# Designing an antibody Fv against a HypC/HybG/HupF chaperone

The target is a bacterial hydrogenase formation chaperone of the HypC/HybG/HupF family. The site spans several strands, neighbouring loops and one face of a helix.

Target sequence: MCLGIPGKIIEINQTIGVKMAKIDFGGVIREACIEAIPEAKIGDYTIIHAGFALNILSEKEALETLSLLQDISDFNNDLEPDEQEF

Starting Fv: VH: EVQLVESGAEVKKPGASVKVSCKASGYTFTSYYLHWVRQAPGQRLEWMGWIDPQIGFTKYSQKFQDRVTITRDTSASTAYMELSSLRSEDTAIYYCARLYVLTPDSDSDSESSVKYYWGQGTLVTVSS VL: QSALTQPASVSGSPGQSITISCTGTSSNIGGEGVLSWFQQHPGKAPKLMLYDVSHRPSGVSSRFSGSKSGNTASLTISGLQAEDEADYYCSSFQVLRPAVFGGGTKLTVL

Predicted complex (target, then binder):
């Protein structure tokens, strides 16, 4: 399963006629086109795929996804590098 | 204007706990992650963890995860960091911070998206 | 989880150039970690000098420059001035991983 990392929209801009957002992933900011989710607002959670944000997650969905991804990351960090499965 | 104002200095005994507050103003508190970073005298900066104030999700440094708890009160625009089982080596200045780093794929005006704000720091002294 | 390695100290005379190194691993500096440099004067909070290896925020002198090769990043300060005397930290931020700071480098201006 390929899990996307939820990020929070912190800025929305339409400078050149394309609606773009800055999305915060815990201090790492990435930009994405949000034309597919024109209802998006600052504070909404989304997942970026190839420079596009295609959906809005509820706060519950974002929390659950982040918690799952953290559990997966913690499991991998508990293994020695040569013992990890990919 | 963005400000992060921390609670005052504290003196604690070994084995006690400390809870430092960080009150945010000048921006929508829930919109931005907050980080906690400490610095012992003459030592390097140590990242302790962050919180997403909107949903309460936290990430902790492995070094501190057994002893640190980061929380928030959104109605007060305030984050908290509590460190338990204090030792003398926990004597340090504790900072809350809004830390943002622009990624290489951005083609936006990077100046407007790269803003760092630090609290004034809270000195916690642990002595017997 | 390894800290980033910096020399403990460097020194230079006014007008000279100096370079501070920051060595990590392929999982941070050599990989997708977002590298930043902070300047810290005594008693003050750190100030961002460079982000994403070489980008300067507004208000930071062009005397500060950065580069990266493999697992090692470098901060170069040209035209060294007395006010550049400070501690310098590199850092690496990644999504869903702990942030990592270097041990810091004390720059002395003679």
């Amino acid at each position: 399963m390929c899990l996307g990392i939820p990020g929070k929209i912190i800025e929305i801009n339409q400078t050149i006629g394309v609606k773009m957002a800055k999305i915060d992933f815990g201090g790492v900011i990435r930009e994405a086109c949000i034309e597919a989710i024109p209802e998006a607002k600052i504070g909404d959670y989304t997942i970026i795929h190839a420079g596009f944000a295609l959906n809005i997650l509820s706060e519950k969905e974002a929390l659950e996804t982040l918690s799952l991804l953290q559990d997966i990351s913690d499991f991998n960090n508990d293994l020695e590098p040569d013992e990890q499965e990919f | 204007e963005v400000q992060l104002v921390e609670s005052g200095a504290e003196v604690k005994k070994p084995g006690a706990s400390v809870k430092v507050s960080c009150k945010a103003s000048g921006y929508t508190f829930t919109s931005y992650y907050l980080h906690w970073v400490r610095q012992a005298p003459g030592q390097r900066l140590e990242w302790m963890g962050w919180i997403d104030p909107q949903i309460g999700f936290t990430k902790y440094s492995q070094k501190f995860q057994d002893r640190v708890t980061i929380t928030r009160d959104t109605s007060a625009s305030t984050a908290y960091m509590e460190l338990s089982s204090l030792r003398s080596e926990d004597t340090a200045i504790y900072y809350c911070a809004r830390l943002y780093v622009l990624t290489p794929d951005s083609d936006s005006d990077s100046e407007s998206s790269v803003k760092y704000y630090w609290g004034q720091g809270t000195l916690v002294t642990v002595s017997s | 989880q390894s800290a980033l390695t910096q020399p403990a100290s460097v020194s230079g005379s006014p007008g000279q150039s100096i370079t501070i190194s920051c060595t990590g691993t392929s999982s941070n500096i050599g990989g997708e970690g977002v590298l930043s440099w902070f300047q810290q004067h005594p008693g003050k909070a750190p100030k961002l000098m460079l982000y994403d290896v070489s980008h300067r925020p507004s208000g930071v002198s062009s005397r500060f420059s950065g580069s990266k090769s493999g697992n090692t990043a470098s901060l170069t300060i040209s035209g060294l001035q007395a006010e550049d005397e400070a501690d310098y930290y590199c850092s690496s931020f990644q999504v869903l991983r702990p942030a990592v700071f270097g041990g810091g480098t004390k720059l002395t201006v003679l």

All structures and binding effects here are computed predictions that experiments would have to confirm. Binder residues are marked VH or VL, and unmarked residues belong to the target. Numbering runs sequentially along each chain. Each trial is compared with the baseline, the best design so far.

## Trial 1

What does VH Y32→R/F57→D do, replacing one ring that rests on I10 and another that covers L63, L66 and Q70?

Result: The design ranks far lower, with no reliable binding pose. Charges probably suit these largely hydrophobic patches poorly, though either mutation could be responsible.

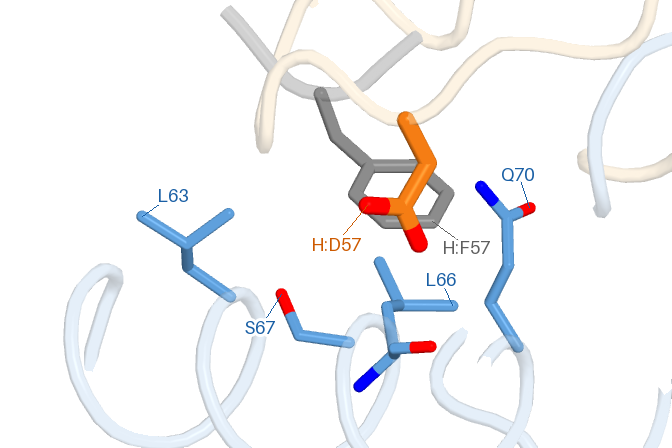
VH F57→D overlaid on the baseline pose, with the old side chain gray, the new one orange, and target L63, L66, S67 and Q70 blue. Throughout, dashed lines are the polar contacts of just the one model drawn; the discussion ignores those that don't recur across predictions.

## Trial 2

In CDR-H3, VH S106 grazes E31 and VH S108 has no lasting contact. How does VH S106→K/S108→K fare?

Result: It ranks about the same, and the baseline stays. Neither lysine settles against the target, which may explain why the charges matter little.

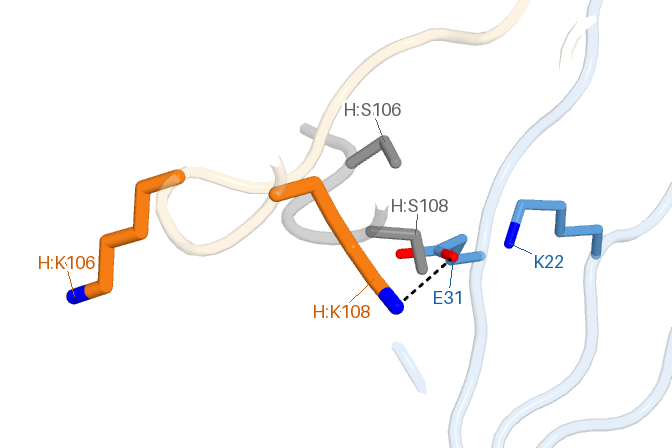
VH S106→K/S108→K with target K22 and E31.

## Trial 3

The VH T30 backbone hydrogen-bonds to K8, while VH Q54 lies against K8 and Y45 and bonds to E59 and the G43 backbone. What follows from VH T30→W/Q54→F/S106→K?

Result: The variant ranks far lower and cannot be placed with confidence. Phenylalanine cannot make glutamine's side-chain hydrogen bonds, a plausible cause, but the bulky tryptophan may contribute.

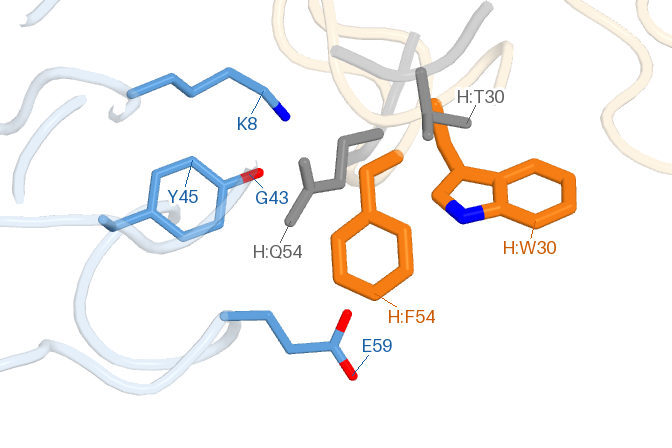
VH T30→W/Q54→F with target K8, G43, Y45 and E59.

## Trial 4

What about VH T30→K/Y33→Q, which changes the residue bonded to K8 and the ring lying over D24 and G26?

Result: The rank holds roughly level, and neither mutation is kept. VH K30 retains the backbone bond, which needs no particular side chain. VH Q33 hydrogen-bonds to the G26 backbone, perhaps offsetting the lost packing.

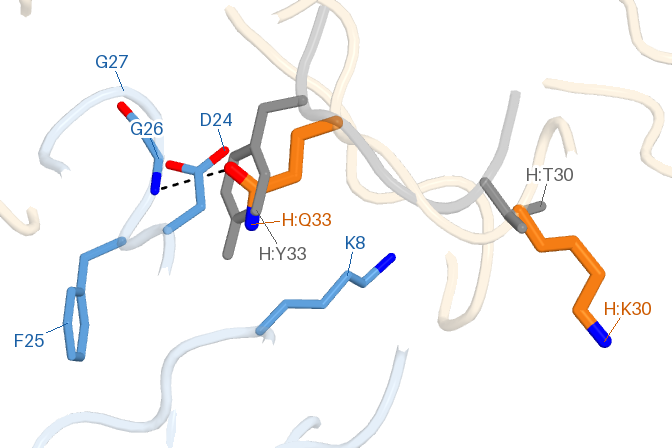
VH T30→K/Y33→Q with target K8 and D24 through G27.

## Trial 5

VH D52 forms a salt bridge with K8 and a hydrogen bond to Y45. VH L102 brushes I29, and VL F93 brushes V28. How does VH D52→Y/L102→S with VL F93→L compare?

Result: It ranks far lower, and its pose is uncertain. Losing the charge that pairs with K8 is the likeliest explanation, although it is not isolated.

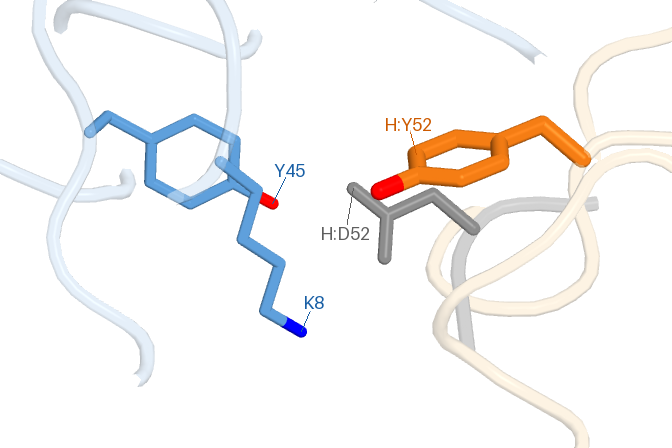
VH D52→Y with target K8 and Y45.

## Trial 6

VH Y33→F/D52→N removes a hydroxyl from the ring over D24 and G26 and neutralizes the partner of K8. What happens?

Result: The design ranks far lower, without a dependable pose. Asparagine has nearly the shape of aspartate, so the charge may be what counts, but the missing hydroxyl could also matter.

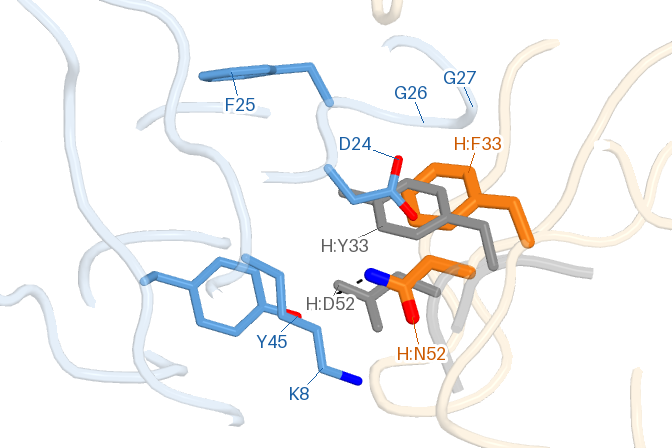
VH Y33→F/D52→N with target K8, D24 through G27, and Y45.

## Trial 7

VH V101 makes backbone-to-backbone hydrogen bonds with G27 and I29, and VL L96 sits against I5 and L69. What does VH V101→P with VL L96→Y bring?

Result: The pair ranks lower, and the pose shifts. VL Y96 contacts I5, F25, G26 and L66 and bonds to the P6 and F25 backbones. Proline, which lacks a backbone NH, only skims I29, and its lost bonds may outweigh the tyrosine's gains.

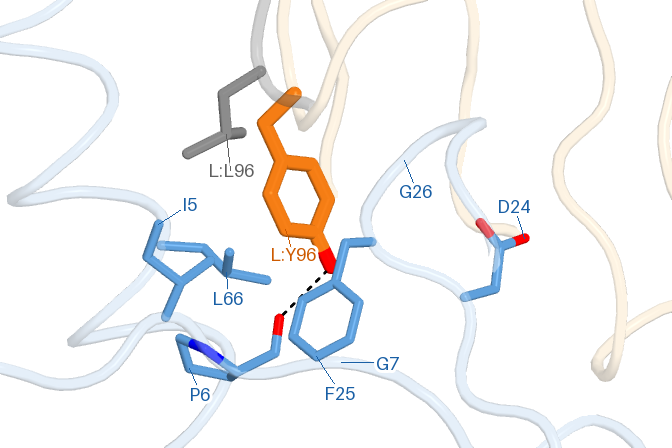
VL L96→Y with target residues including I5, P6, F25, G26 and L66.

## Trial 8

How does VH S108→K, at a position with no stable contact, combine with VL L96→I, beside I5 and L69?

Result: The rank is essentially unchanged, so the baseline stands. VL I96 keeps L69 but loses I5, and the lysine finds no partner. Leucine's contact with I5 seems to contribute little.

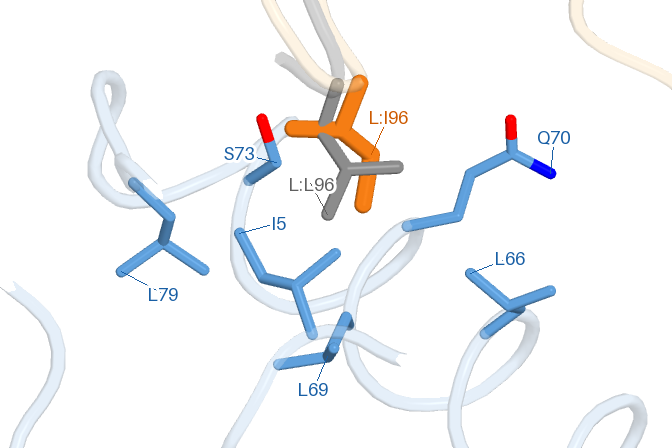
VL L96→I with target I5, L66, L69, Q70, S73 and L79.

## Trial 9

VH S31 lightly touches K8, I10 and I42, VH D52 engages K8 and Y45, and VH S106 grazes E31. Where does VH S31→T/D52→Y/S106→N rank?

Result: Far lower, with no trustworthy pose. Every variant lacking VH D52 has dropped this way, which points to its salt bridge, although each carries other mutations.

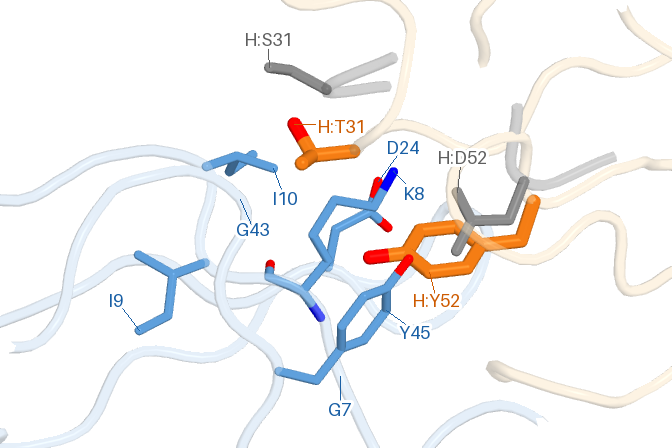
VH S31→T/D52→Y overlaid on the baseline pose, with target residues including K8, I10, D24 and Y45.

## Trial 10

VH I55 nestles against Y45, E59 and L63, and VL V95 against I5, F25 and V28. What comes of VH I55→W/S106→D with VL V95→I?

Result: The design ranks lower and sits differently. VL I95 adds P81, and VH D106 makes no lasting contact. VH W55 trades L63 for S58, while VH Q54 loses its E59 bond and its packing against K8 and Y45. Tryptophan may be too large here.

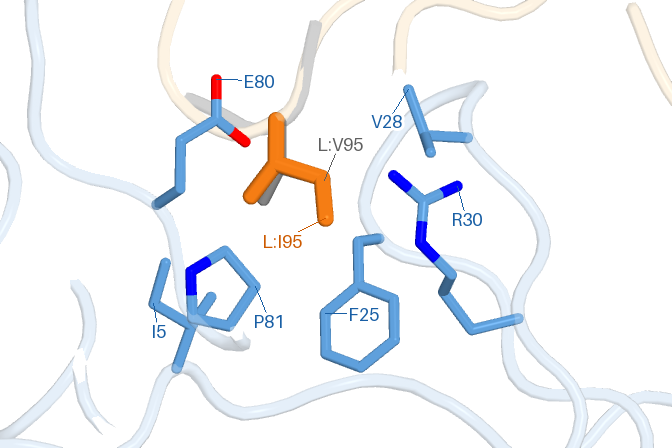
VL V95→I with target I5, F25, V28, R30, E80 and P81.

## Trial 11

What is the effect of VH S31→T/V101→P, altering a light contact with K8, I10 and I42 and the residue bonded to G27 and I29?

Result: It ranks about level and is not adopted. VH T31 gains a backbone bond to K8 and leans on I10, while VH P101 rests on G27 without the former bonds. Gain and loss may cancel.

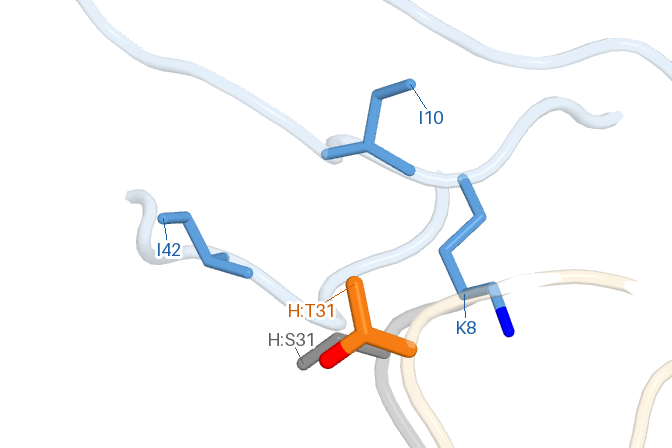
VH S31→T with target K8, I10 and I42.

## Trial 12

VH Y33 covers D24 and G26, VH F57 lies along the helix, and VL Q94 skims V28. How does VH Y33→F/F57→R with VL Q94→L do?

Result: It ranks far lower, in an altered pose. VH R57 leaves L63, L66 and Q70 for a salt bridge with E59, VH F33 makes only faint contact, and VL L94 meets L66. VH D52 loses its Y45 bond and nears the like-charged E59. The new bridge apparently cannot repay this disruption.

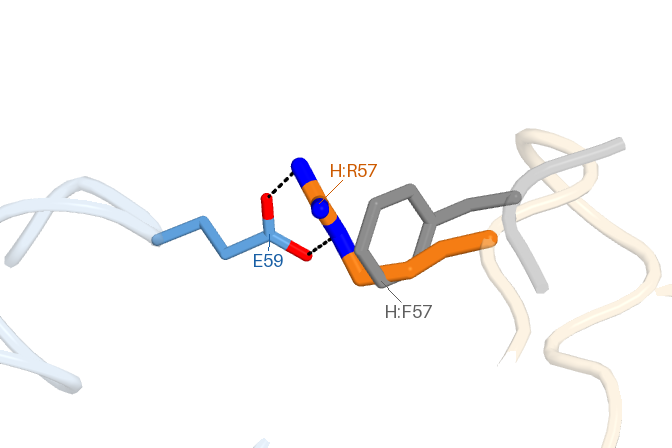
VH F57→R with target E59, the old binder superimposed on the new pose.

## Trial 13

In CDR-L3, VL L96 contacts I5 and L69, and VL R97 just reaches N77. What does VL L96→Y/R97→K do?

Result: It ranks higher and becomes the baseline. VL Y96 fits against I5, P6, F25, G26 and L66, hydrogen-bonds to the P6 backbone and pairs backbones with F25. VL K97 only grazes D78. Elsewhere, VH S31, VH Y100 and VH S113 gain bonds to K8, D24 and E11, respectively.

Tyrosine, offering both a broad ring and a polar tip, is the likely contributor. Its context seems to matter, since it ranked lower alongside VH V101→P.

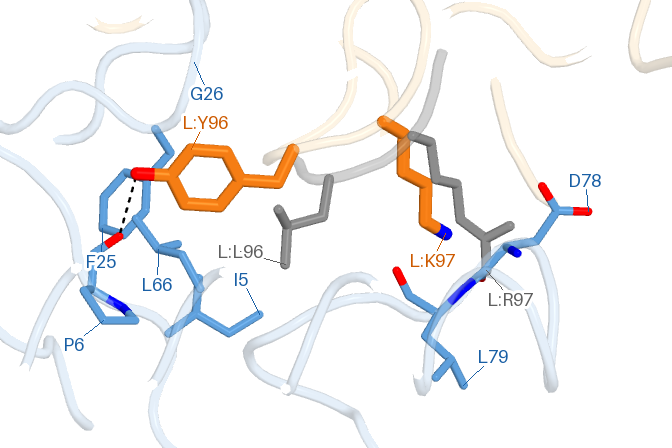
VL L96→Y/R97→K with target I5, P6, F25, G26, L66, D78 and L79.

## Trial 14

VH S31 now bonds to K8 through its backbone, VH E111 has no regular partner, and VL Q94 skims V28. How does VH S31→T/E111→Y with VL Q94→R fare?

Result: The design ranks higher, and all three mutations join the baseline. VH T31 keeps the K8 bond and adds packing against I10, VL R94 forms a salt bridge with D78, and VH Y111 has no lasting contact. The extra methyl group and the charge pair plausibly help, but their shares are unknown.

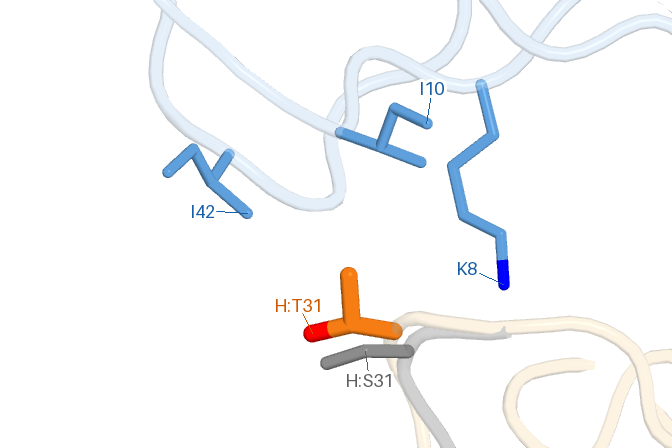
VH S31→T with target K8, I10 and I42.

## Trial 15

VH T31 engages K8 and I10, and VH F57 the helix. VH Y100 lies against I10, G27 and I29 and bonds to D24. What follows from VH T31→N/F57→G/Y100→Q?

Result: This variant ranks lower. VH N31 and VH G57 keep only slight contact, VH Q100 retains just I29, and VL Y96 loses its F25 backbone bond. Thinner packing probably outweighs the contacts gained elsewhere.

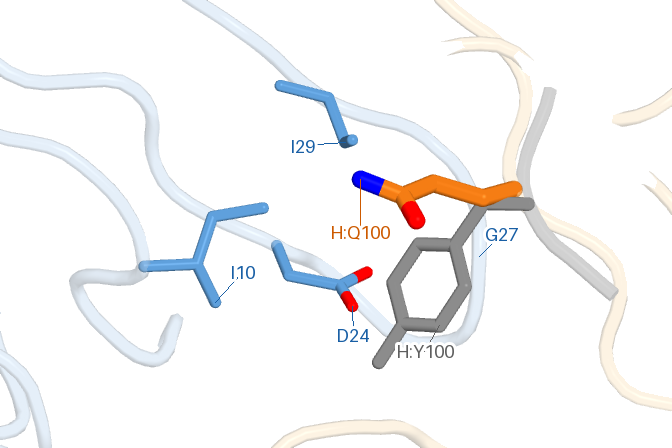
VH Y100→Q with target I10, D24, G27 and I29.

## Trial 16

What about VH Y100→F/T103→L/S113→T, which changes the tyrosine bonded to D24 and residues now brushing I29 and K22?

Result: The rank is much the same, and the baseline is retained. VH F100 keeps G27 and I29 but loses I10 and D24, while the other two remain marginal. The hydroxyl appears dispensable in this combination.

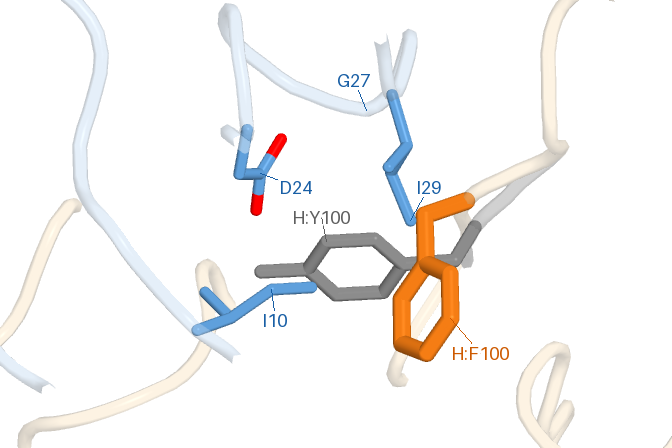
VH Y100→F with target I10, D24, G27 and I29.

## Trial 17

VH F57 covers L63, L66 and Q70, and VL K97 now hydrogen-bonds to the S73 and N77 backbones. Where does VH F57→L with VL K97→N land?

Result: It ranks lower. Leucine keeps L63 and L66 but misses Q70, and asparagine merely brushes N76 and N77. Both replacements seem to lack the reach of the originals, and either could explain the drop.

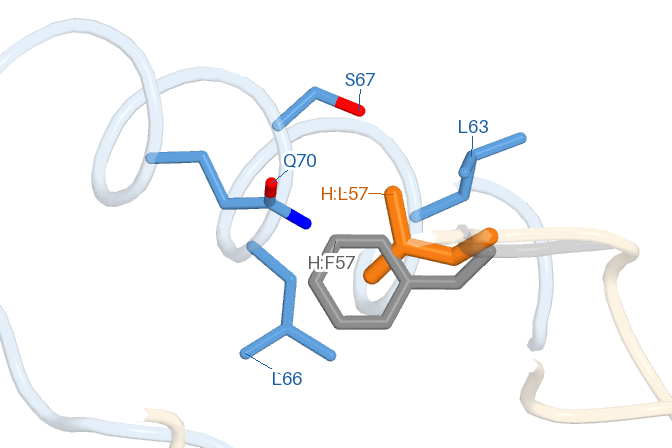
VH F57→L with target L63, L66, S67 and Q70.

## Trial 18

VH Q54 bonds to G43 and E59, VH I55 rests on Y45, E59 and L63, and VH V114 has no persistent contact. What does VH Q54→F/I55→E/V114→Y produce?

Result: The design ranks far lower, with its pose unresolved. Likely causes are the loss of glutamine's hydrogen bonds and a new negative charge beside E59.

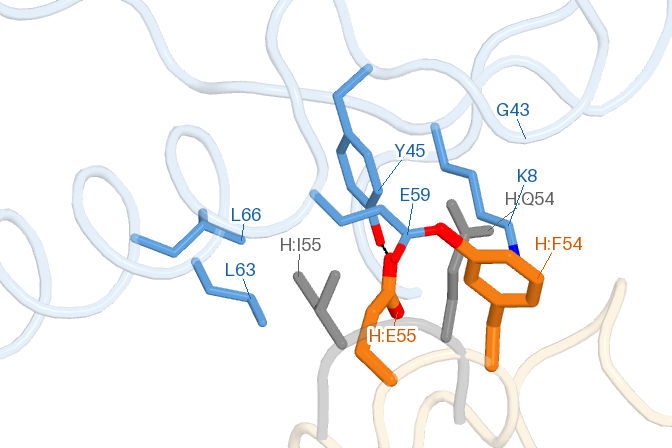
VH Q54→F/I55→E with target K8, G43, Y45, E59, L63 and L66.

## Which design ranks highest?

The Trial 14 design does, ranking far higher than the start, with a confidently predicted interface. It carries VH S31→T/E111→Y and VL Q94→R/L96→Y/R97→K.

Final Fv: VH: EVQLVESGAEVKKPGASVKVSCKASGYTFTTYYLHWVRQAPGQRLEWMGWIDPQIGFTKYSQKFQDRVTITRDTSASTAYMELSSLRSEDTAIYYCARLYVLTPDSDSDSYSSVKYYWGQGTLVTVSS VL: QSALTQPASVSGSPGQSITISCTGTSSNIGGEGVLSWFQQHPGKAPKLMLYDVSHRPSGVSSRFSGSKSGNTASLTISGLQAEDEADYYCSSFRVYKPAVFGGGTKLTVL

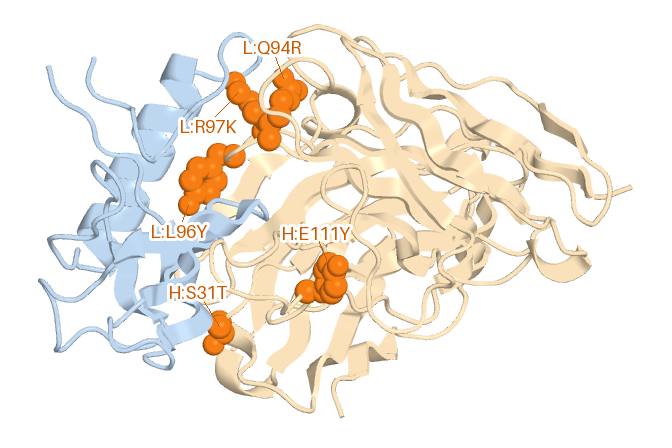
The final complex, with the target pale blue, the binder pale orange and side chains that differ from the start as orange spheres.

## What does this target want from a binder?

In CDR-H2, the predictions favor aspartate at VH 52 for K8 and Y45, hydrogen-bonding glutamine at VH 54 for G43 and E59, compact hydrophobic isoleucine at VH 55, and phenylalanine at VH 57 against the helix. Around I10 and I29, they favor threonine at VH 31, an aromatic ring at VH 100 and a backbone free to hydrogen-bond at VH 101.

In CDR-L3, they favor valine at VL 95 beside F25 and V28, tyrosine at VL 96 by P6 and F25, and long, positive side chains at VL 94 and VL 97 facing the acidic stretch around D78.

The predictions argue against neutralizing VH D52, putting large rings at VH 54 or VH 55, and charging or shrinking VH F57. Mutating VH S106 or VH S108 offers little predicted affinity. Because every trial combines mutations, these single-position preferences remain inferences.